Side-chain replacements in an antibody Fv against an S24 family peptidase

A tryptophan in a short helical stretch marks this site on an S24 family peptidase from Nonomuraea. An aspartate sits next to it, and the surrounding loops mix charged residues with glycines and prolines. The binder is an antibody Fv, numbered sequentially along each chain.

Target sequence: MRVRVEGDSMRPALVPGDWLLVRRGAAVRPGDLVVARLPGDPDQLIVKRAQWHGEEGWWLESDNQRAGGRRDSWDFGPVDEIVGRVVLRYWPLLRRR

Starting Fv: VH: QVQLQQSGADLVRPGASVKLSCTASGFTITTELLHWVKQRPEQGLEWIGRIFQYRGFTKYAPKFQDKATLTADTSSNTAYLQLSSLTSEDTAVYYCGRNMTKPSWGQGTTLTVSS VL: DIVMTQSQKLMSTSVGDRVSITCKASQIVSNYVAWYQQKPGQSPKPLIYLNYNRFTGVPDRFTGSGSGTDFTLTINNVQSDDLADYFCLQLDPLYSTFGAGTKLELK

Here is the predicted structure of the unmutated complex.
Amino acid sequence: MRVRVEGDSMRPALVPGDWLLVRRGAAVRPGDLVVARLPGDPDQLIVKRAQWHGEEGWWLESDNQRAGGRRDSWDFGPVDEIVGRVVLRYWPLLRRR
Amino acid sequence: QVQLQQSGADLVRPGASVKLSCTASGFTITTELLHWVKQRPEQGLEWIGRIFQYRGFTKYAPKFQDKATLTADTSSNTAYLQLSSLTSEDTAVYYCGRNMTKPSWGQGTTLTVSS
Amino acid sequence: DIVMTQSQKLMSTSVGDRVSITCKASQIVSNYVAWYQQKPGQSPKPLIYLNYNRFTGVPDRFTGSGSGTDFTLTINNVQSDDLADYFCLQLDPLYSTFGAGTKLELK
């Protein structure tokens, strides 16, 4: 599946406008970039770093903790379902700032 | 603006129960982790537990497992800390807060347990 | 359970001094440590999160350091406004624990 990055929560690894190739149902390891559904708004997809897996699910964190209003597992707790693992940032090929 | 407004000071008798409230504005309380903390007079902070109502999670520190009950209500955007079998040890200020890394704390509720 | 130990309950200092407040975890906790400040009659105020990051509005004279089990909050050039209680906090994704606190007072 293809996902476009919005917002600044995953800077510097991902910036708004990046296009991601996501493998649905892929095995997830600590440190992987993943797509999950926002708790309380499951139609909204989020891109986060999977930090660890416990009894209550995956702990997800934003790479950019300086951005105000960032929602990750510090706000909404661990999640039980990962939509997929990010396998490639395929566009743009060369980033301009 | 994110704010947490706590209920006013309460005076209760030993052996009673009390329910302290924490109402959120600027975010939906039931889809976020909400923490409760106790501070006895002239003493440090104690973590009571946390609630995430959306997924039905609660977690309590062992000391509070049989003392505290955490609930939340989506329609009023309010979380509750219920304390049972009150003793003088429960006399404290109680805080609710979100996200312990970058917290937004309520103003605190003073509970006094006295005969 | 992770225990956070602040062995210094009370520290006396002077304006302009450098103060180091220590906190020891009972097991390795990575960077999941925070520091809070509390003045009498006020709610706890966050200073440092994830061990190294200053919360918005916190002066750069406050720094967090350490790793593994040993963590330090350093206050350079202490001001009278810095006289408060300081708590370390372990940020476990499942639950959190506070240190007992260190009171900083003027000599």
């Amino acid at each position: 599946m293809r996902v476009r990055v919005e917002g600044d929560s995953m800077r510097p690894a991902l910036v708004p406008g990046d296009w991601l190739l996501v493998r649905r149902g892929a095995a997830v390891r600590p440190g992987d970039l993943v797509v999950a559904r926002l708790p309380g708004d499951p139609d909204q997809l989020i891109v986060k770093r999977a930090q660890w897996h416990g009894e209550e699910g995956w702990w997800l964190e934003s790479d950019n903790q300086r951005a105000g209003g960032r929602r990750d597992s510090w706000d909404f707790g661990p999640v039980d379902e990962i939509v997929g693992r990010v396998v490639l940032r395929y566009w743009p090929l060369l980033r301009r700032r | 603006q994110v704010q947490l407004q706590q209920s006013g000071a309460d005076l209760v008798r030993p052996g009673a129960s009390v329910k302290l409230s924490c109402t959120a504005s600027g975010f939906t309380i039931t889809t976020e982790l909400l923490h409760w903390v106790k501070q006895r007079p002239e003493q440090g902070l104690e973590w009571i537990g946390r609630i995430f109502q959306y997924r039905g999670f609660t977690k309590y520190a062992p000391k509070f497992q049989d003392k505290a009950t955490l609930t939340a209500d989506t329609s009023s955007n309010t979380a509750y800390l219920q304390l049972s079998s009150l003793t003088s040890e429960d006399t404290a200020v109680y805080y609710c807060g979100r996200n312990m890394t970058k917290p937004s704390w309520g103003q605190g509720t003073t509970l006094t347990v006295s005969s | 359970d992770i225990v956070m130990t602040q062995s210094q309950k009370l520290m006396s200092t002077s304006v302009g001094d450098r103060v180091s407040i220590t906190c020891k975890a009972s097991q390795i906790v990575s960077n999941y440590v925070a520091w809070y400040q509390q003045k009498p009659g006020q709610s706890p105020k966050p200073l440092i999160y994830l061990n190294y990051n200053r919360f918005t509005g916190v002066p750069d004279r406050f720094t967090g350091s350490g790793s593994g089990t040993d963590f330090t909050l350093t206050i350079n050039n202490v001001q009278s406004d810095d006289l408060a209680d300081y708590f370390c906090l372990q940020l476990d994704p499942l639950y959190s624990t506070f240190g007992a606190g260190t009171k900083l007072e003027l000599k």

All structures and outcomes here come from computation, and none is measured. In the starting model, both antibody chains gather around target W74, heavy CDR-H1 and CDR-H3 meet target D75, and CDR-H2 reaches target E56 and D80. Each candidate is built on the best design so far and compared with it, and its replacements carry forward only if it improves on that design.

Candidate 1 replaces Y with N at light position 32 and L with Y at light position 91, and is a poorer predicted binder. Beforehand, both residues rest against target W74, and light Y32 hydrogen bonds to target E61. The variant cannot be placed reliably, so its contacts are unknown and neither replacement can be singled out.

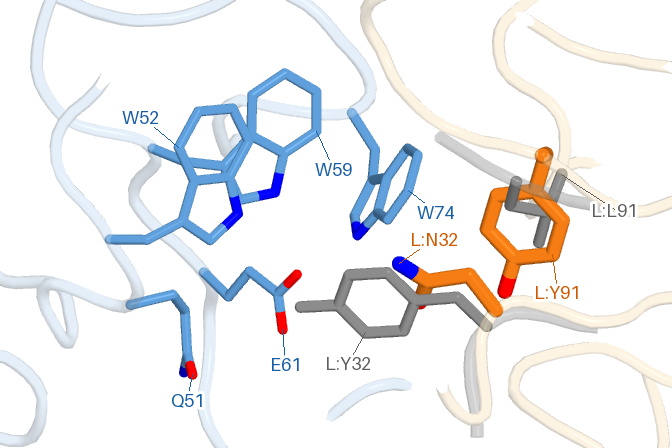
Y to N at light position 32 and L to Y at light position 91 near target W52, W59, E61 and W74, with old side chains gray, new ones orange and target residues blue. Dashes in these pictures mark polar contacts in a single prediction; only those that persist from model to model count as bonds in the text.

Candidate 2, E to Y at heavy position 32 in CDR-H1, is expected to enhance affinity. The glutamate forms a salt bridge with target R71 but also lies against the negative target D75. Tyrosine gives up the bridge and keeps the D75 contact, so relief of charge repulsion plausibly outweighs the loss. Heavy Y32 carries forward.

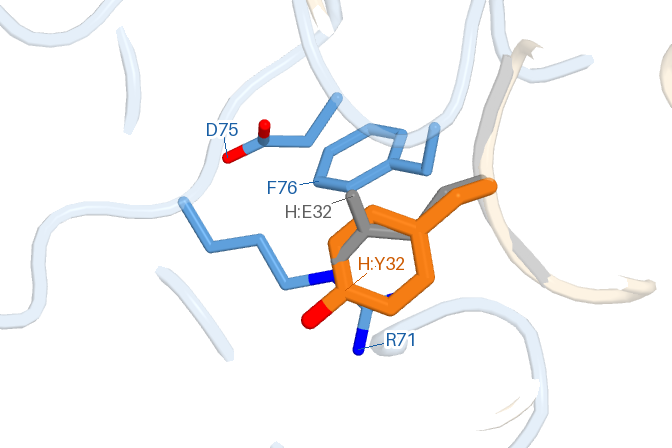
E to Y at heavy position 32, with target R71, D75 and F76.

Candidate 3, L to F at light position 94 in CDR-L3, leaves predicted affinity about the same. Either side chain leans on target W52, and the larger ring finds no new partner. Leucine stays.

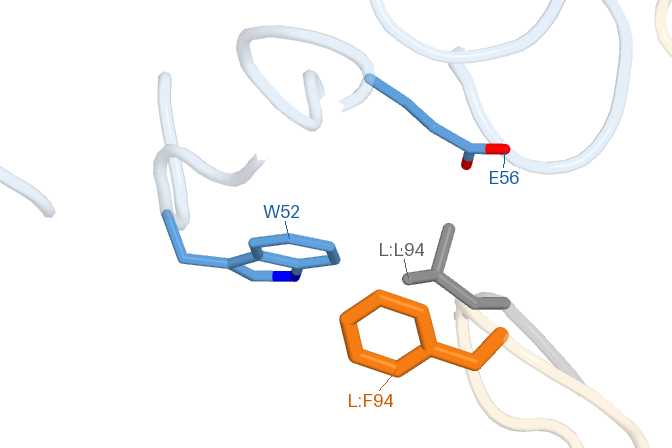
L to F at light position 94, with target W52 and E56.

Candidate 4 combines R to H at heavy position 50, R to F at heavy position 55 and Y to T at light framework position 49. The set is expected to reduce affinity. The CDR-H2 salt bridges from heavy R50 to target E56 and heavy R55 to target D80 disappear, as do the hydrogen bonds from R55 to the target backbone at E56 and P78. Heavy F55 meets target P39 instead, while heavy H50 has no lasting contact and light T49 loses a faint touch on target Q65 and R66. Lost charge pairing is the likeliest cost.

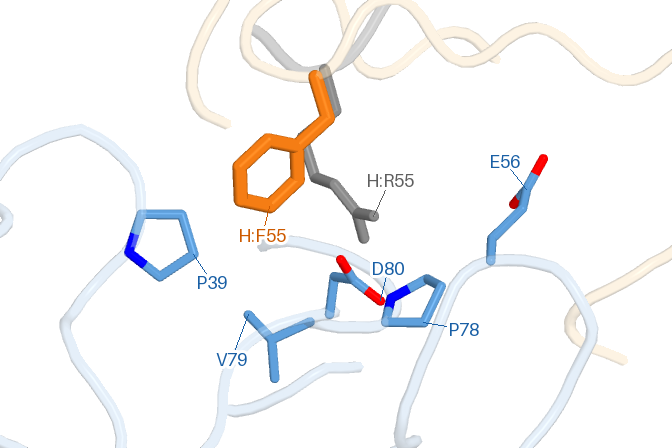
R to F at heavy position 55, with target P39, E56, P78 and D80.

With K to Y at heavy position 102 in CDR-H3, candidate 5 is predicted to bind about equally well. The lysine sits near the likewise positive target R70, whereas tyrosine hydrogen bonds to that residue's backbone and lies against R70 and D75. These contacts look favorable and do not explain the lack of gain. Lysine stays.

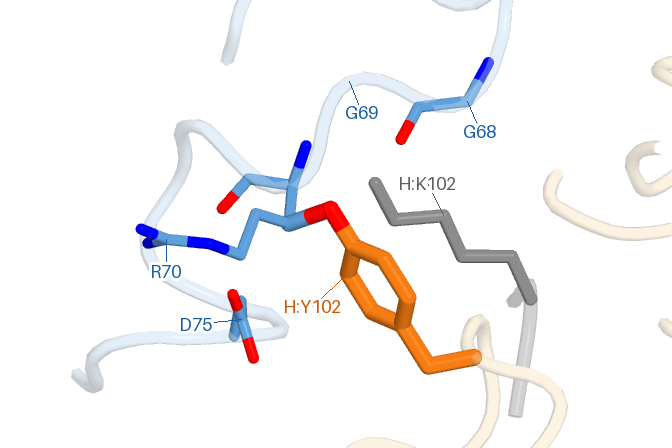
K to Y at heavy position 102, with target G68, G69, R70 and D75.

Candidate 6 pairs F to S at heavy position 52 with K to R at heavy position 102, and is a better predicted binder. In CDR-H2, serine retains little of the phenylalanine's contact with target F76. Arginine remains near the positive target R70, but now rests against it and hydrogen bonds to target Q65. Nearby, heavy T31 gains contact with target P39 and heavy Y54 loses its packing against target G40. The arginine's reach may help, though its effect is not isolated. Both replacements carry forward.

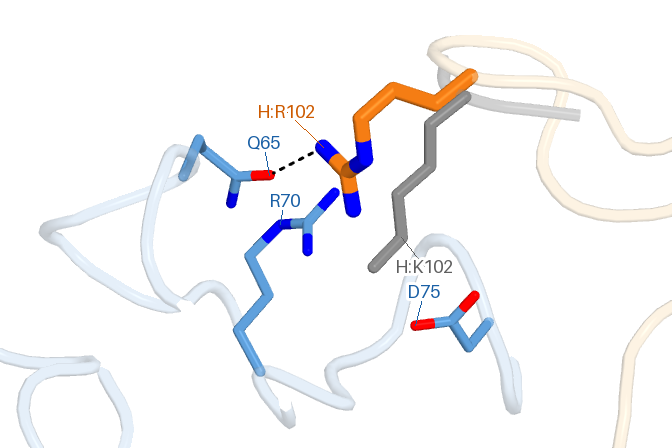
K to R at heavy position 102, with target Q65, R70 and D75.

Candidate 7 changes the heavy chain by S to Y at position 52, F to L at position 57 and N to F at position 99. Together these are expected to enhance affinity. Where serine only grazes target F76, heavy Y52 covers target G77 and P78 and hydrogen bonds to the P78 backbone. Heavy L57 keeps the contact with target E56. Heavy F99 gives up the asparagine's contact with target W74 and its hydrogen bond to target D75, but the pose shifts, and heavy T101 leaves W74 and hydrogen bonds to D75. The gain may reflect this rearrangement as much as any single side chain. All three carry forward.

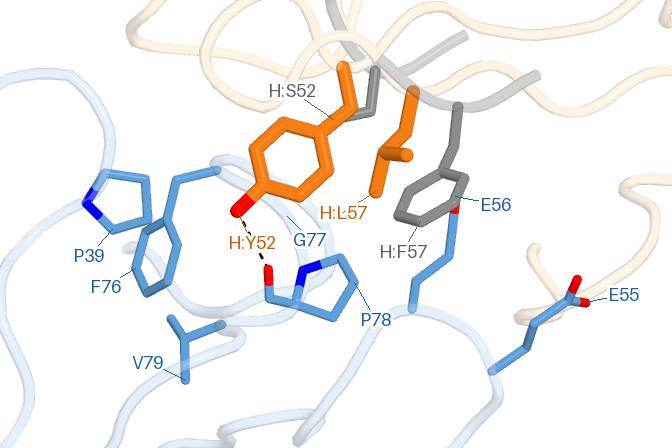
S to Y at heavy position 52 and F to L at heavy position 57, with target E56, F76, G77 and P78.

Candidate 8, L to S at heavy position 33 with Y to F at light position 32, is a far poorer predicted binder. No dependable pose emerges. In the best design so far, heavy L33 lies against target F76 and G77, and light Y32 hydrogen bonds to target E61 and D72. Serine removes hydrophobic bulk and phenylalanine lacks the hydroxyl, so either loss could be responsible.

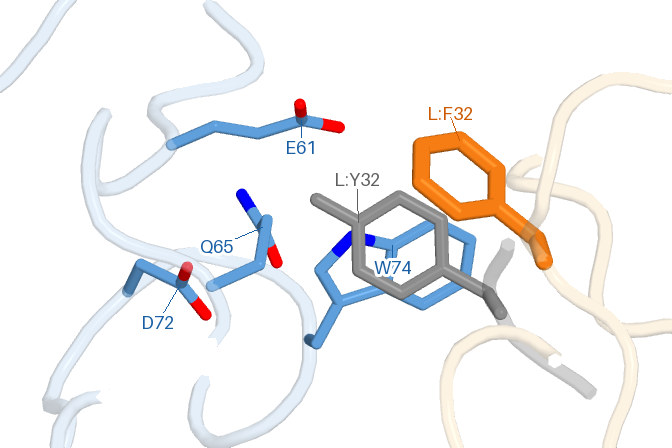
Y to F at light position 32, with target E61, Q65, D72 and W74.

Candidate 9 makes three heavy replacements, T to F at position 31, L to P at position 33 and Y to P at position 52, and is expected to reduce affinity sharply. Its placement is also uncertain. Beforehand, heavy T31 meets target G40 and R71, heavy L33 shares a backbone hydrogen bond with target D75, and heavy Y52 holds target P78. Proline has no amide hydrogen and restricts the backbone, so it may break the D75 bond or distort either loop.

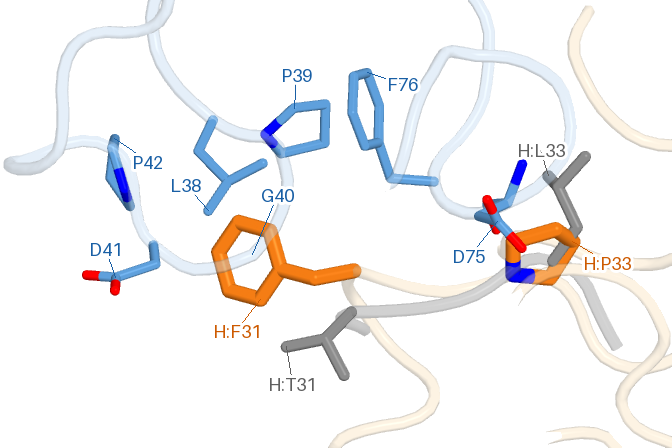
T to F at heavy position 31 and L to P at heavy position 33, overlaid on the earlier pose beside target P39, G40, D75 and F76.

Candidate 10, Y to E at light position 52 in CDR-L2, leaves expected affinity essentially unchanged. Tyrosine only brushes target R66, and glutamate forms no stable contact despite its complementary charge. The position appears peripheral, and tyrosine stays.

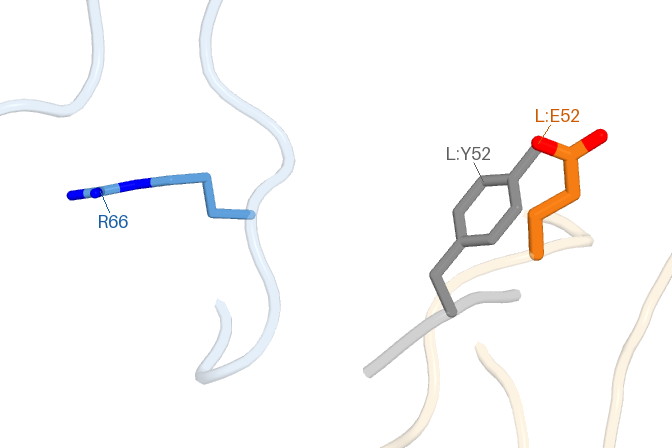
Y to E at light position 52, with target R66.

In candidate 11, Y to G at heavy position 32 gives a much poorer predicted binder. The ring lies against target R71 and D75, while glycine scarcely reaches D75 and F76. Heavy T101 also loses its hydrogen bonds to target D75. This suggests that being uncharged is not enough here, and that the ring itself supports the interface.

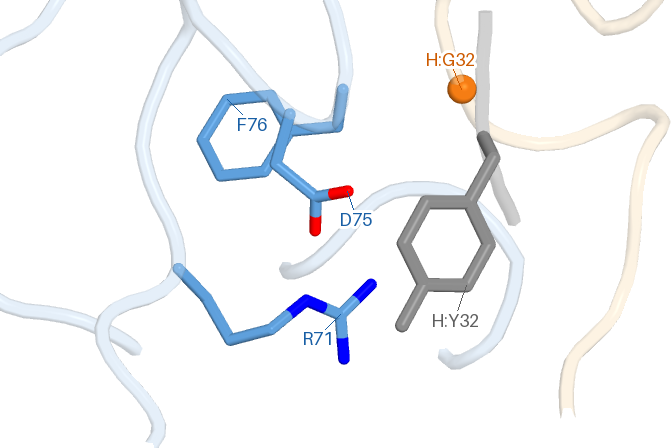
Y to G at heavy position 32, with target R71, D75 and F76.

Candidate 12, Y to G at light position 32 in CDR-L1, is expected to reduce affinity greatly. Glycine loses the hydrogen bonds to target E61 and D72 and the ring contact with target W74. Light N31 picks up contact with W74, apparently without making up the difference.

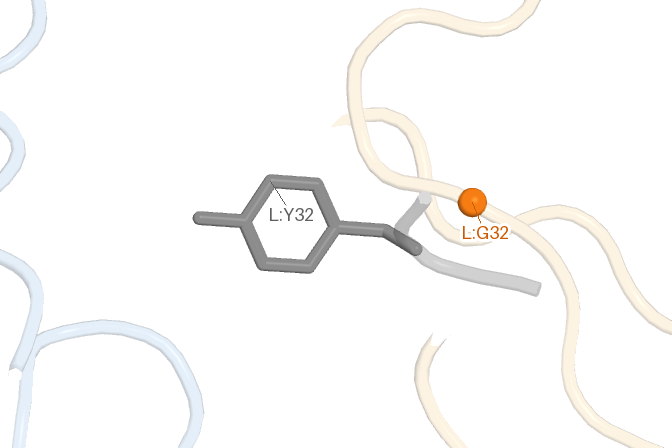
Y to G at light position 32, with the old binder overlaid on the new pose and no target residue near enough to draw.

Candidate 13 introduces L to R at heavy position 57 and is a poorer predicted binder. Leucine sits against target E56, whereas arginine only skims E55 and E56 and forms no salt bridge. Close fit seems to matter more here than opposite charge.

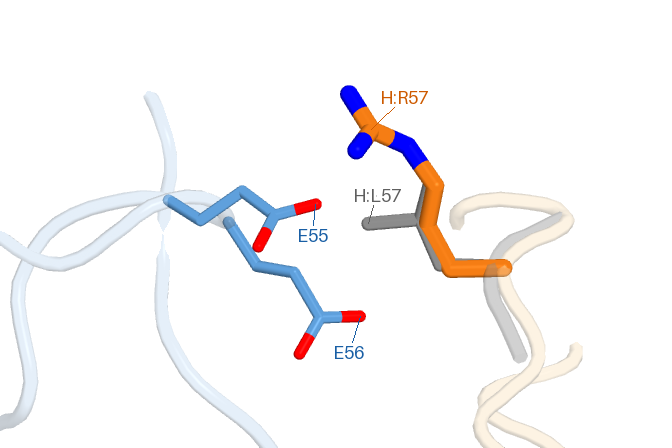
L to R at heavy position 57, with target E55 and E56.

For candidate 14, Y to H at heavy position 54 in CDR-H2 is expected to reduce affinity. Tyrosine covers target P39 and G40, which histidine hardly reaches. The smaller, more polar ring is probably a weaker match for this proline and glycine surface.

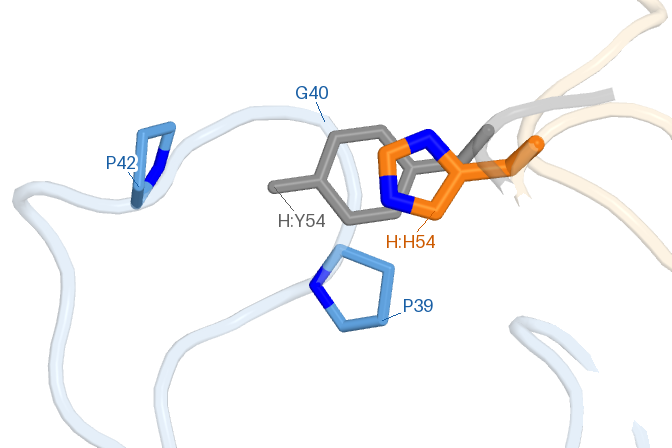
Y to H at heavy position 54, with target P39, G40 and P42.

Candidate 15, N to H at light position 53 in CDR-L2, is a poorer predicted binder. Asparagine grazes target Q65 and R66, and histidine settles against Q65. However, heavy T31 and T101 lose their packing against target G40 and D75 respectively, so the local gain may cost fit elsewhere.

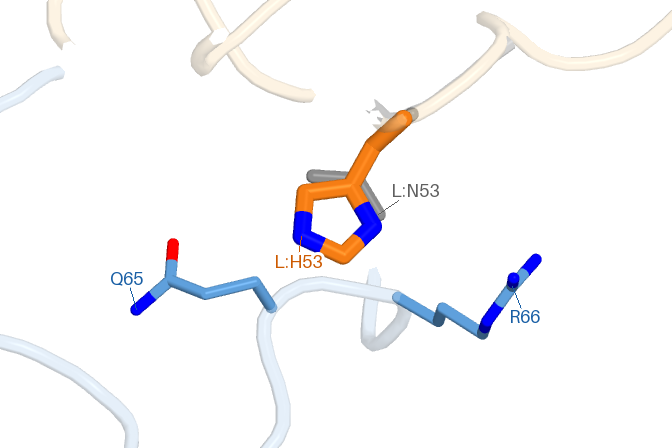
N to H at light position 53 beside target Q65 and R66, with the old binder overlaid on the new pose.

Candidate 7 is the best design overall and a far better predicted binder than the start, with moderate confidence in its modelled interface. It carries heavy Y32, Y52, L57, F99 and R102, and its light chain is unchanged.

Final Fv: VH: QVQLQQSGADLVRPGASVKLSCTASGFTITTYLLHWVKQRPEQGLEWIGRIYQYRGLTKYAPKFQDKATLTADTSSNTAYLQLSSLTSEDTAVYYCGRFMTRPSWGQGTTLTVSS VL: DIVMTQSQKLMSTSVGDRVSITCKASQIVSNYVAWYQQKPGQSPKPLIYLNYNRFTGVPDRFTGSGSGTDFTLTINNVQSDDLADYFCLQLDPLYSTFGAGTKLELK

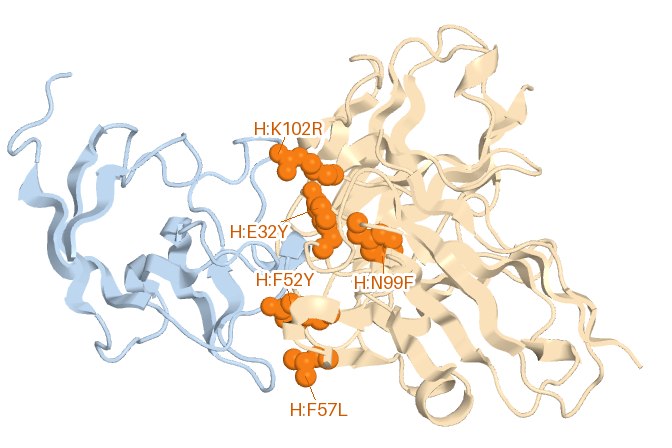
The final complex, with the target pale blue, the binder pale orange and side chains that differ from the start as orange spheres.

The predictions favor a tyrosine at position 32 of each chain: the heavy one against target R71 and D75, and the light one against target W74 with hydrogen bonds to E61 and D72. They also favor the broad ring of heavy Y54 over target P39 and G40, and a nonpolar side chain at heavy 57. Combined replacements give less direct support to heavy L33 and Y52 along target D75 to P78, and to heavy R50 and R55 paired with target E56 and D80. Heavy T101 supplies hydrogen bonds to target D75 in the final model. The things to avoid are an acid facing target D75, glycine at either position 32, arginine at heavy 57, histidine at heavy 54 or light 53 and, more tentatively, proline at heavy 33 and 52.